Minibinder design against a bacterial mRNA interferase

Target, a bacterial mRNA interferase: MVTRFEIYFVEFDPTKGSENNKTRPGVILSPDEMNNALNTVIIAPLTSTLKNYPSRIDCKVESKKGQIALDQLRCVDKSRLKKRLAILSENEQTEVLEVLRQMFSK

Starting binder, 90 residues: MSEEESFELMKEGLVKGLNPEVRKKASKEIDKFYEAEPSEEKEIAKRIVKLLKKPDSIKQALVDGVFALGDKDRSPKEEQLIQALLDVLQ

Structure prediction before any mutation:
Amino acid sequence: MVTRFEIYFVEFDPTKGSENNKTRPGVILSPDEMNNALNTVIIAPLTSTLKNYPSRIDCKVESKKGQIALDQLRCVDKSRLKKRLAILSENEQTEVLEVLRQMFSK
Amino acid sequence: MSEEESFELMKEGLVKGLNPEVRKKASKEIDKFYEAEPSEEKEIAKRIVKLLKKPDSIKQALVDGVFALGDKDRSPKEEQLIQALLDVLQ
Repeated sequence: MVTRFEIYFVEFDPTKGSENNKTRPGVILSPDEMNNALNTVIIAPLTSTLKNYPSRIDCKVESKKGQIALDQLRCVDKSRLKKRLAILSENEQTEVLEVLRQMFSK
Repeated sequence: MSEEESFELMKEGLVKGLNPEVRKKASKEIDKFYEAEPSEEKEIAKRIVKLLKKPDSIKQALVDGVFALGDKDRSPKEEQLIQALLDVLQ
């Protein structure tokens, strides 16, 4: 069972049909009602390539600085969630929800 | 950046949280993985995981290794290493 705002190492699909998947940290953003009912989750990758975009939220994963890339939301099968790393802090959760609200509101 | 330079950056990320003595042993095992045949990879990965565990968090080491390359595409051997380490942890 996976929970919203948990961070996993995620095996993302290759964008160009490479034989190797790209394994990166990702944070679960779908609500737990969906997470419990579906075989998939909605996830955003975490990156160390920092950008000054409104869709990017500063975070720490295992004490390492990164960003949640809300501009790169994806739906992935739960089988691609490999290792649980952490859960977002309360402050990070609040920032994510505020940015998501702004992205999807008028 | 060459494949060799890229792999060195990921290796440095994986080991930078280790004390110097363990770092040296872990670096040597990771170099062995780079040259390994697929049949050898699992056993080498087990030794690497053992060296990365304590006192350092294996999760921190994996994040450092992955973050060292940012958004750059990983070579097949780099991706195989990350997947092998995660497989040992499961």

All structures and outcomes here are computed predictions, and none has been tested in the laboratory.

Round 1 changes binder Glu79 to Arg, and predicted affinity falls sharply. In helix 5, Glu79 lies along target Asn21, Lys22 and Thr23 and hydrogen bonds to both the backbone and the side chain of Thr23. The arginine variant cannot be placed reliably on the target, plausibly because a longer, positive side chain cannot accept those bonds. The starting design remains the running best.

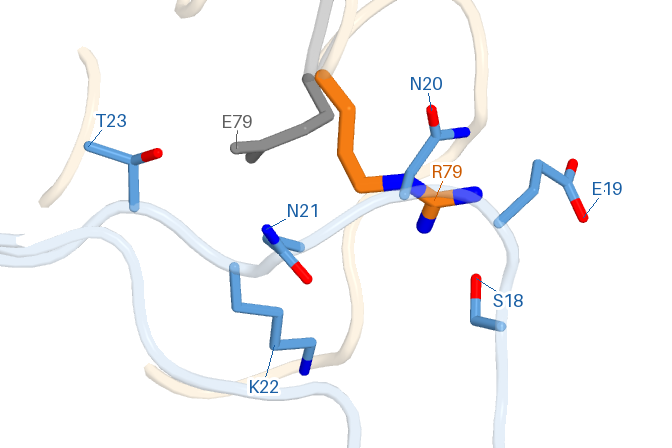
Glu79 to Arg, overlaid on the earlier pose near target Ser18 through Thr23, with the old side chain gray, the new one orange and target residues blue. Only one of the repeated predictions is pictured each time, with dashes for its possible hydrogen bonds; only those that persist from model to model count as bonds in the text.

Round 2 changes Lys59 to Asn and Phe67 to Trp in helix 4, and the design ranks higher. The larger tryptophan ring stays among target Pro25, Thr47, Ser48, Val61 and Lys64 and also reaches Leu46. It adds a hydrogen bond to the backbone of target Lys65, which a phenyl ring cannot donate. Position 59 trades a bond to the backbone of target Arg84 for one to Lys83. Either change could account for the gain, and both are carried forward.

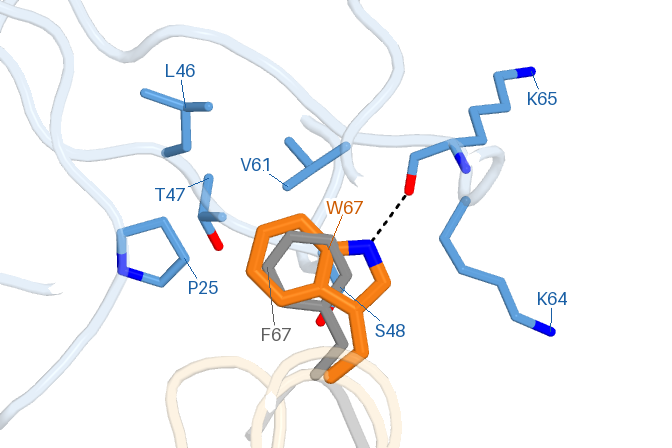
Phe67 to Trp, with target Pro25, Leu46, Val61, Lys65 and their neighbors.

In round 3, Leu86 to Met in helix 5 is computed to be unfavorable. Leucine rests against target Phe9, Lys82 and Lys83, while methionine loses touch with Lys83. A branched side chain may fill this spot better than a flexible one, and Leu86 stays.

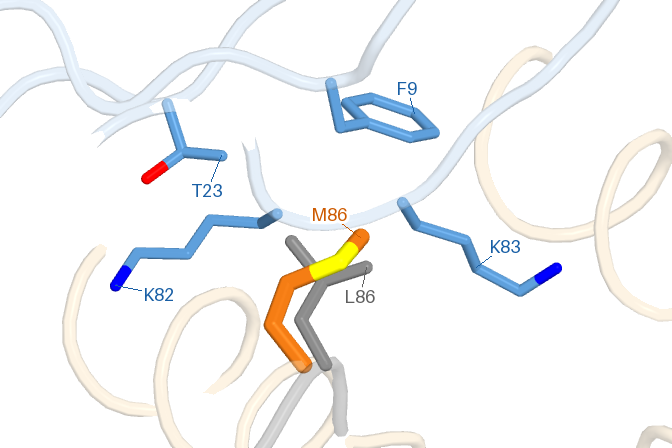
Leu86 to Met, with target Phe9, Thr23, Lys82 and Lys83.

Round 4 combines Arg74 to Ala with Leu86 to Phe, and predicted affinity decreases. In the loop between helices 4 and 5, position 74 loses its hydrogen bond to the backbone of target Thr23. Phe86 keeps leucine's partners and reaches that same threonine, but binder Glu79 stops nestling against it. The lost bond or crowding by the ring could be responsible, and neither change is kept.

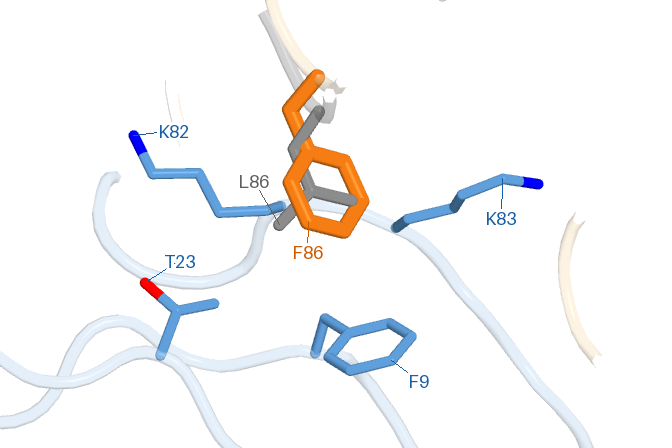
Leu86 to Phe, with target Phe9, Thr23, Lys82 and Lys83.

Round 5 changes Ser75 to His in the same loop, which is expected to enhance affinity. Neither residue makes a lasting contact with the target, so the contacts do not explain the result. His75 joins the running best.

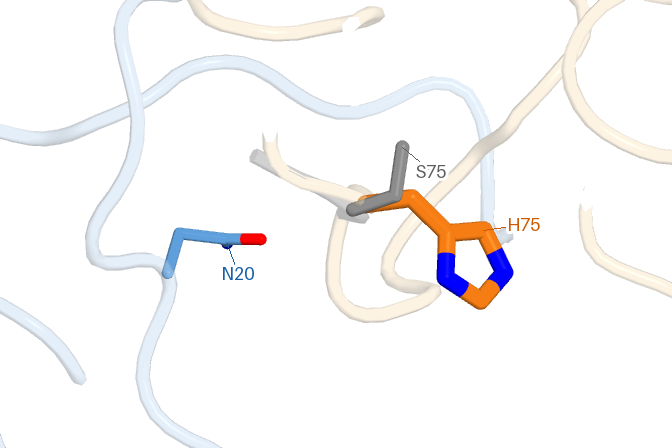
Ser75 to His, with target Asn20.

With Leu62 to His in round 6, the design ranks far lower. Leu62, in helix 4, lies against the ring of target Phe9, and the variant has no dependable binding pose. A polar imidazole is probably a poor partner for this hydrophobic spot. Leucine is retained.

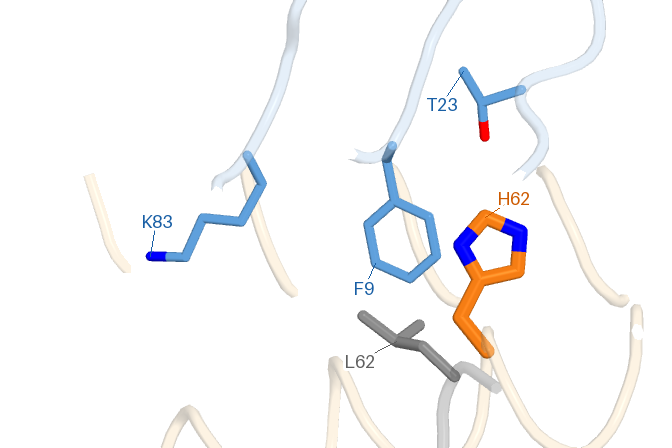
Leu62 to His, with target Phe9, Thr23 and Lys83.

Round 7 changes Lys72 to Glu and Arg74 to Tyr, and predicted affinity rises. Lys72 has no stable partner, whereas the Glu72 backbone hydrogen bonds to target Lys22, as the backbone of binder Gly70 now does too. Tyr74 preserves arginine's contact with target Lys22 and its bond to the Thr23 backbone, and bonds through its own backbone to target Asn20. It also removes a positive charge from beside target Arg24. A less positive loop may settle more easily against this basic strand, although the effects of the two changes cannot be separated. Both are carried forward.

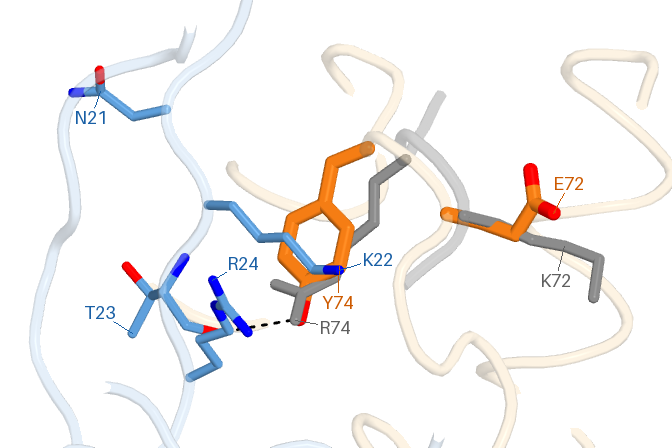
Arg74 to Tyr and Lys72 to Glu, with target Asn21 through Arg24.

In round 8, Asn59 to Tyr with Tyr74 to Arg is computed to be strongly unfavorable. Tyr59 still bonds to target Lys83 but leaves Glu62. With arginine back at 74, the loop loses its backbone bond to target Asn20 and the one from binder Gly70 to target Lys22. This fits a preference for tyrosine at 74, though the bulk at 59 may also matter. Both changes are dropped.

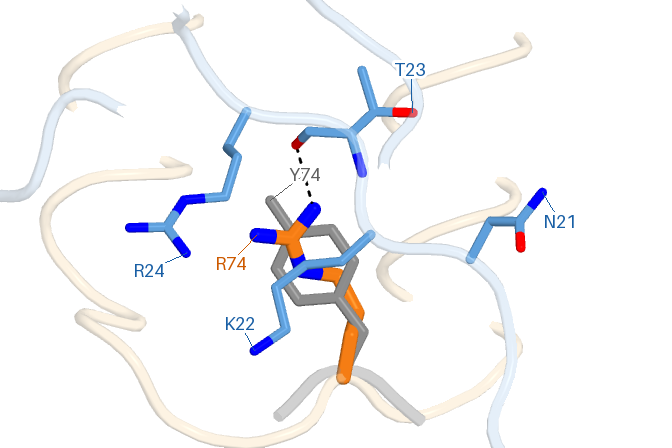
Tyr74 to Arg, with target Asn21 through Arg24.

Round 9 changes Ile58 to Val and Glu79 to Trp, and predicted affinity decreases greatly. Ile58, in helix 4, only grazes target Lys83, so valine has little contact to lose. Trp79 lies against target Glu11, Asn21 and Lys22 but makes none of glutamate's hydrogen bonds to Thr23. That loss is the likelier cause, and apparently outweighs removing a negative charge from near target Glu11. The running best is unchanged.

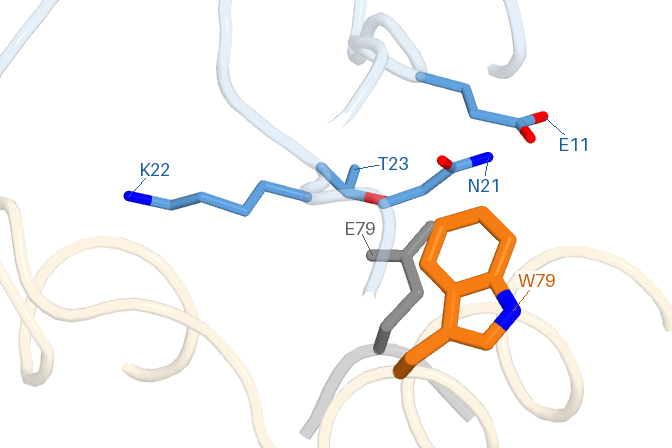
Glu79 to Trp, with target Glu11, Asn21, Lys22 and Thr23.

Round 10 pairs Asp64 to Asn with Tyr74 to Gln, and the design ranks much lower. Neutral Asn64 gives up the salt bridge from helix 4 to target Lys64. Gln74 keeps the bond to the backbone of target Thr23, but touches Arg24 in place of Asn20 and Lys22. Either loss could be costly, and neither change is adopted.

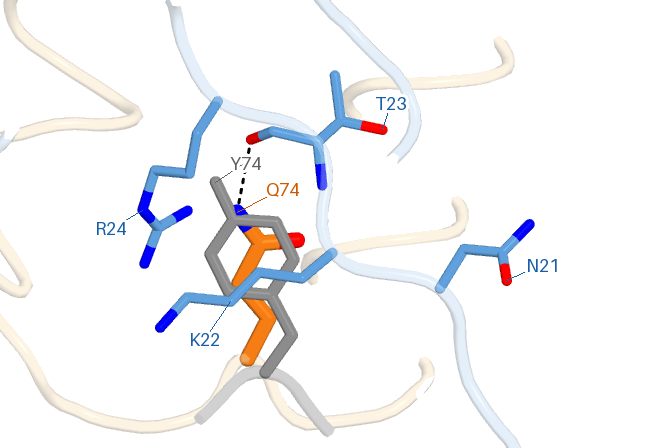
Tyr74 to Gln, with target Asn21 through Arg24.

In round 11, Leu62 to Thr with Glu79 to Tyr is expected to reduce affinity severely. No reliable pose emerges, so only the old contacts offer a guide. Threonine presumably gives target Phe9 less nonpolar surface, and tyrosine is unlikely to reproduce the carboxylate's bonds to target Thr23. The pair is discarded.

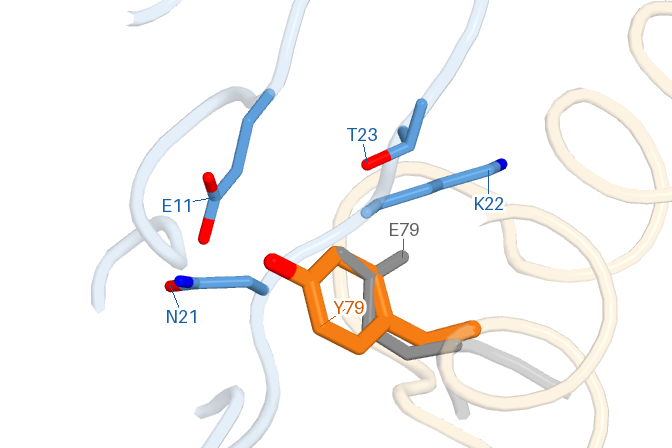
Glu79 to Tyr, overlaid on the earlier pose, with target Glu11, Asn21, Lys22 and Thr23.

Round 12 changes Gln83 to Ser and Leu89 to Gly in helix 5, and predicted affinity increases. Serine lacks glutamine's hydrogen bond to target Thr23, glycine gives up most of leucine's contact with target Lys83, and binder Leu86 loses touch with target Lys82. These losses do not explain the gain, but they suggest that those contacts are dispensable. Both changes enter the running best.

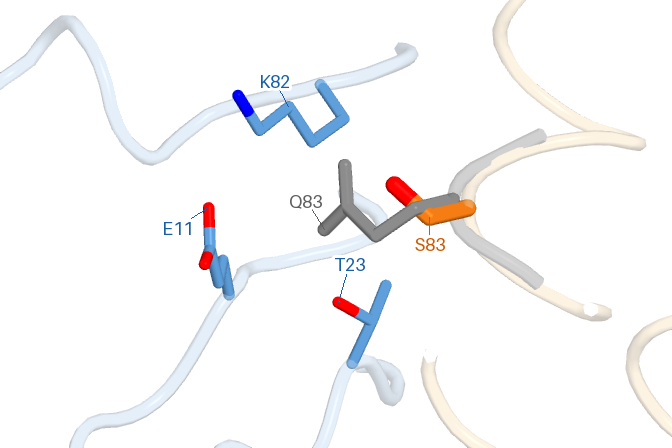
Gln83 to Ser, with target Glu11, Thr23 and Lys82.

With Asn59 to Gln and Asp71 to Ser in round 13, the design ranks lower. Gln59, one methylene longer, still touches target Glu62 and Leu85 but loses the hydrogen bond to Lys83. In the loop, Ser71 bonds to target Thr49 in place of aspartate's bond to Thr47. Side-chain reach may matter at both positions, and Asn59 and Asp71 stay.

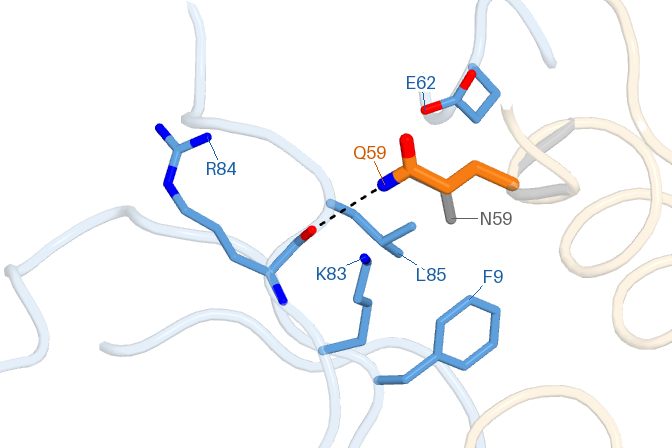
Asn59 to Gln, with target Phe9, Glu62 and Lys83 through Leu85.

Round 14 changes Ile58 to Ser and Leu62 to Phe, and predicted affinity falls steeply. Ser58 hardly meets the target, and Phe62 contacts target Phe9 as leucine does. The losses lie farther away and include the loop's backbone bonds from Gly70 and Tyr74 to target Lys22 and Asn20, respectively. The larger ring may shift the binder, or serine may unsettle helix 4. Neither change is kept.

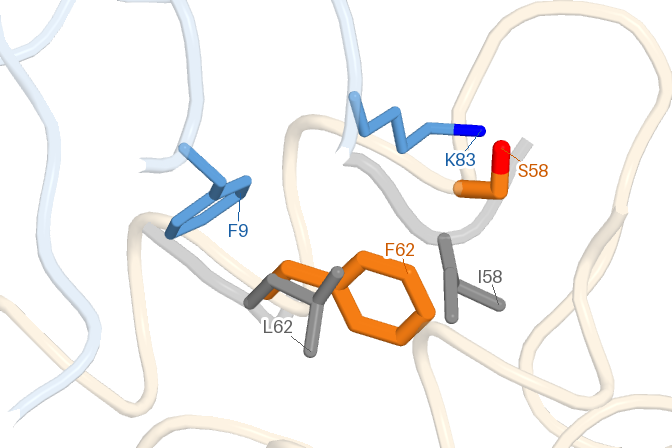
Leu62 to Phe and Ile58 to Ser, with target Phe9 and Lys83.

In round 15, Gln60 to Gly with Asp71 to Lys is computed to be highly unfavorable. Lys71 loses the hydrogen bonds to target Thr47 and Thr49 and brings a positive charge close to target Lys51. Position 60 only skims the target either way, so the lysine is the more evident suspect, although glycine could also weaken helix 4. The running best stands.

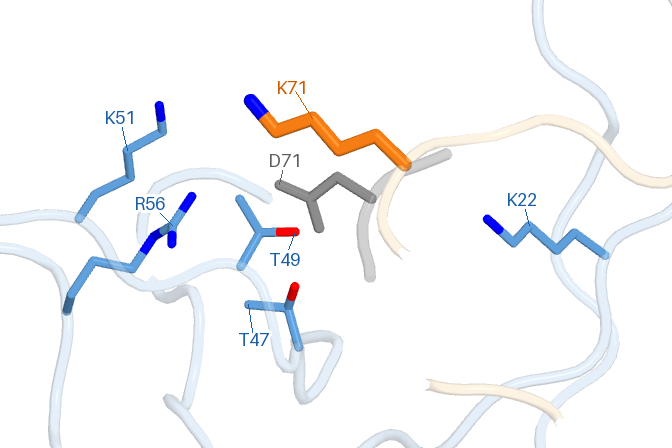
Asp71 to Lys, with target Lys22, Thr47, Thr49, Lys51 and Arg56.

Round 16 changes Asp71 to Glu and Asp73 to Lys, and the design ranks far lower. Glu71 keeps the bond to target Thr47, but its backbone bond moves from Thr49 to Lys22, and binder Gly70 and Tyr74 lose their bonds to target Lys22 and Asn20, respectively. Position 73 makes little contact, yet now carries a positive charge near target Lys22. Extra length or reversed charge may displace the loop, and both aspartates are retained.

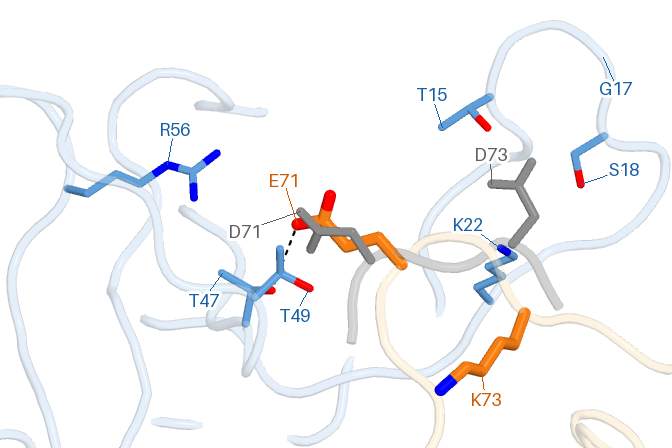
Asp71 to Glu and Asp73 to Lys, with target residues including Gly17, Ser18, Lys22, Thr47 and Thr49.

In round 17, Asp64 to Glu with Glu79 to His is expected to reduce affinity greatly. Glu64 preserves the salt bridge to target Lys64. His79 leaves target Thr23, touching Asn20 and bonding to the Asn21 backbone instead. The missing Thr23 bonds again look like the main cost, and neither change is carried forward.

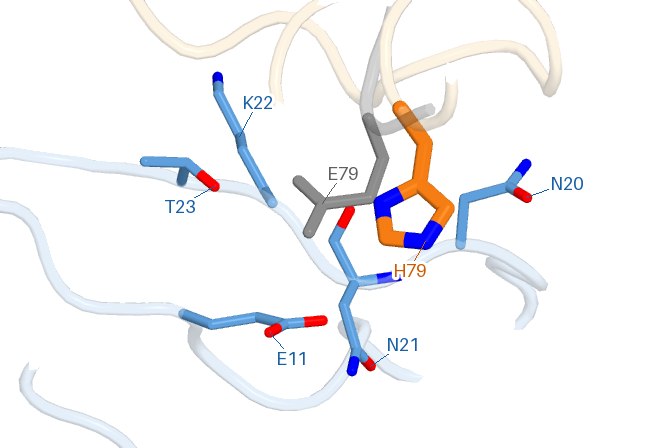
Glu79 to His, with target Glu11 and Asn20 through Thr23.

Round 18 changes Tyr74 to Leu and Glu79 to Val, and predicted affinity decreases sharply. Both nonpolar replacements merely brush the target strand running from Asn20 to Thr23, and the hydrogen bonds from these positions disappear. They seem to lack the shape and polar groups that suit this strand. Tyr74 and Glu79 stay.

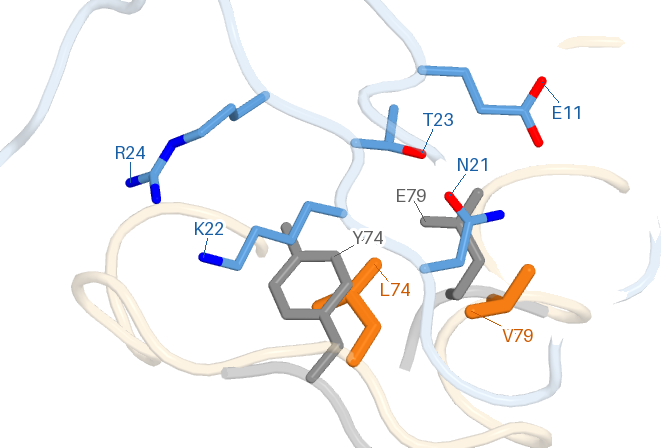
Glu79 to Val and Tyr74 to Leu, with target Glu11 and Asn21 through Arg24.

The best design overall comes from round 12 and carries Lys59 to Asn, Phe67 to Trp, Lys72 to Glu, Arg74 to Tyr, Ser75 to His, Gln83 to Ser and Leu89 to Gly. It ranks far higher than the start, and its interface is predicted with confidence.

Final binder: MSEEESFELMKEGLVKGLNPEVRKKASKEIDKFYEAEPSEEKEIAKRIVKLLKKPDSINQALVDGVWALGDEDYHPKEEQLISALLDVGQ

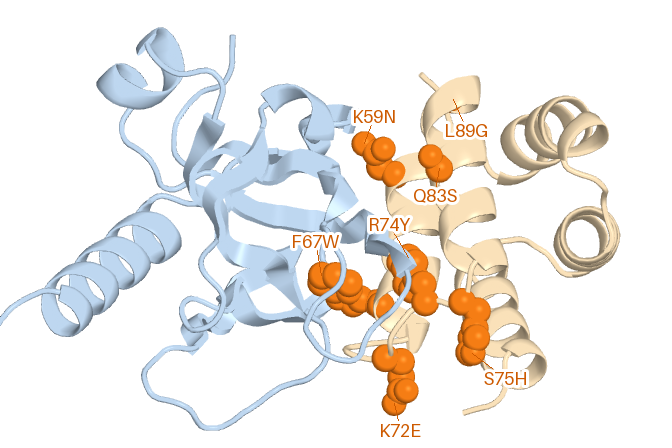
The final complex, with the target pale blue, the binder pale orange and side chains that differ from the start as orange spheres.

Against this target, the predictions favor well-fitted hydrophobic side chains on the binder's helices. These are leucines at 62 and 86 against target Phe9, Val63 against target Val61 and Leu85, and Trp67, which lies among target Pro25, Leu46 and Val61 and bonds to the Lys65 backbone. Short polar residues complete helix 4, with Asn59 bonding to target Lys83 and Asp64 pairing with target Lys64.

Along the target strand from Asn20 to Arg24, the predictions favor hydrogen bonding and an acidic binder loop. Binder Glu79 bonds to target Thr23, and every variant that replaces it ranks far lower, though only arginine is tried alone. Binder Tyr74 and the backbones of Gly70 and Glu72 hold the loop against this strand, while Asp71 links it to target Thr47 and Thr49. The predictions disfavor designs that add positive charge at binder positions 71, 73 or 74, alter the side-chain length at 71, or replace Leu62, Glu79 or Leu86. His75, Ser83 and Gly89 belong to the favored design, but no target contact accounts for their benefit.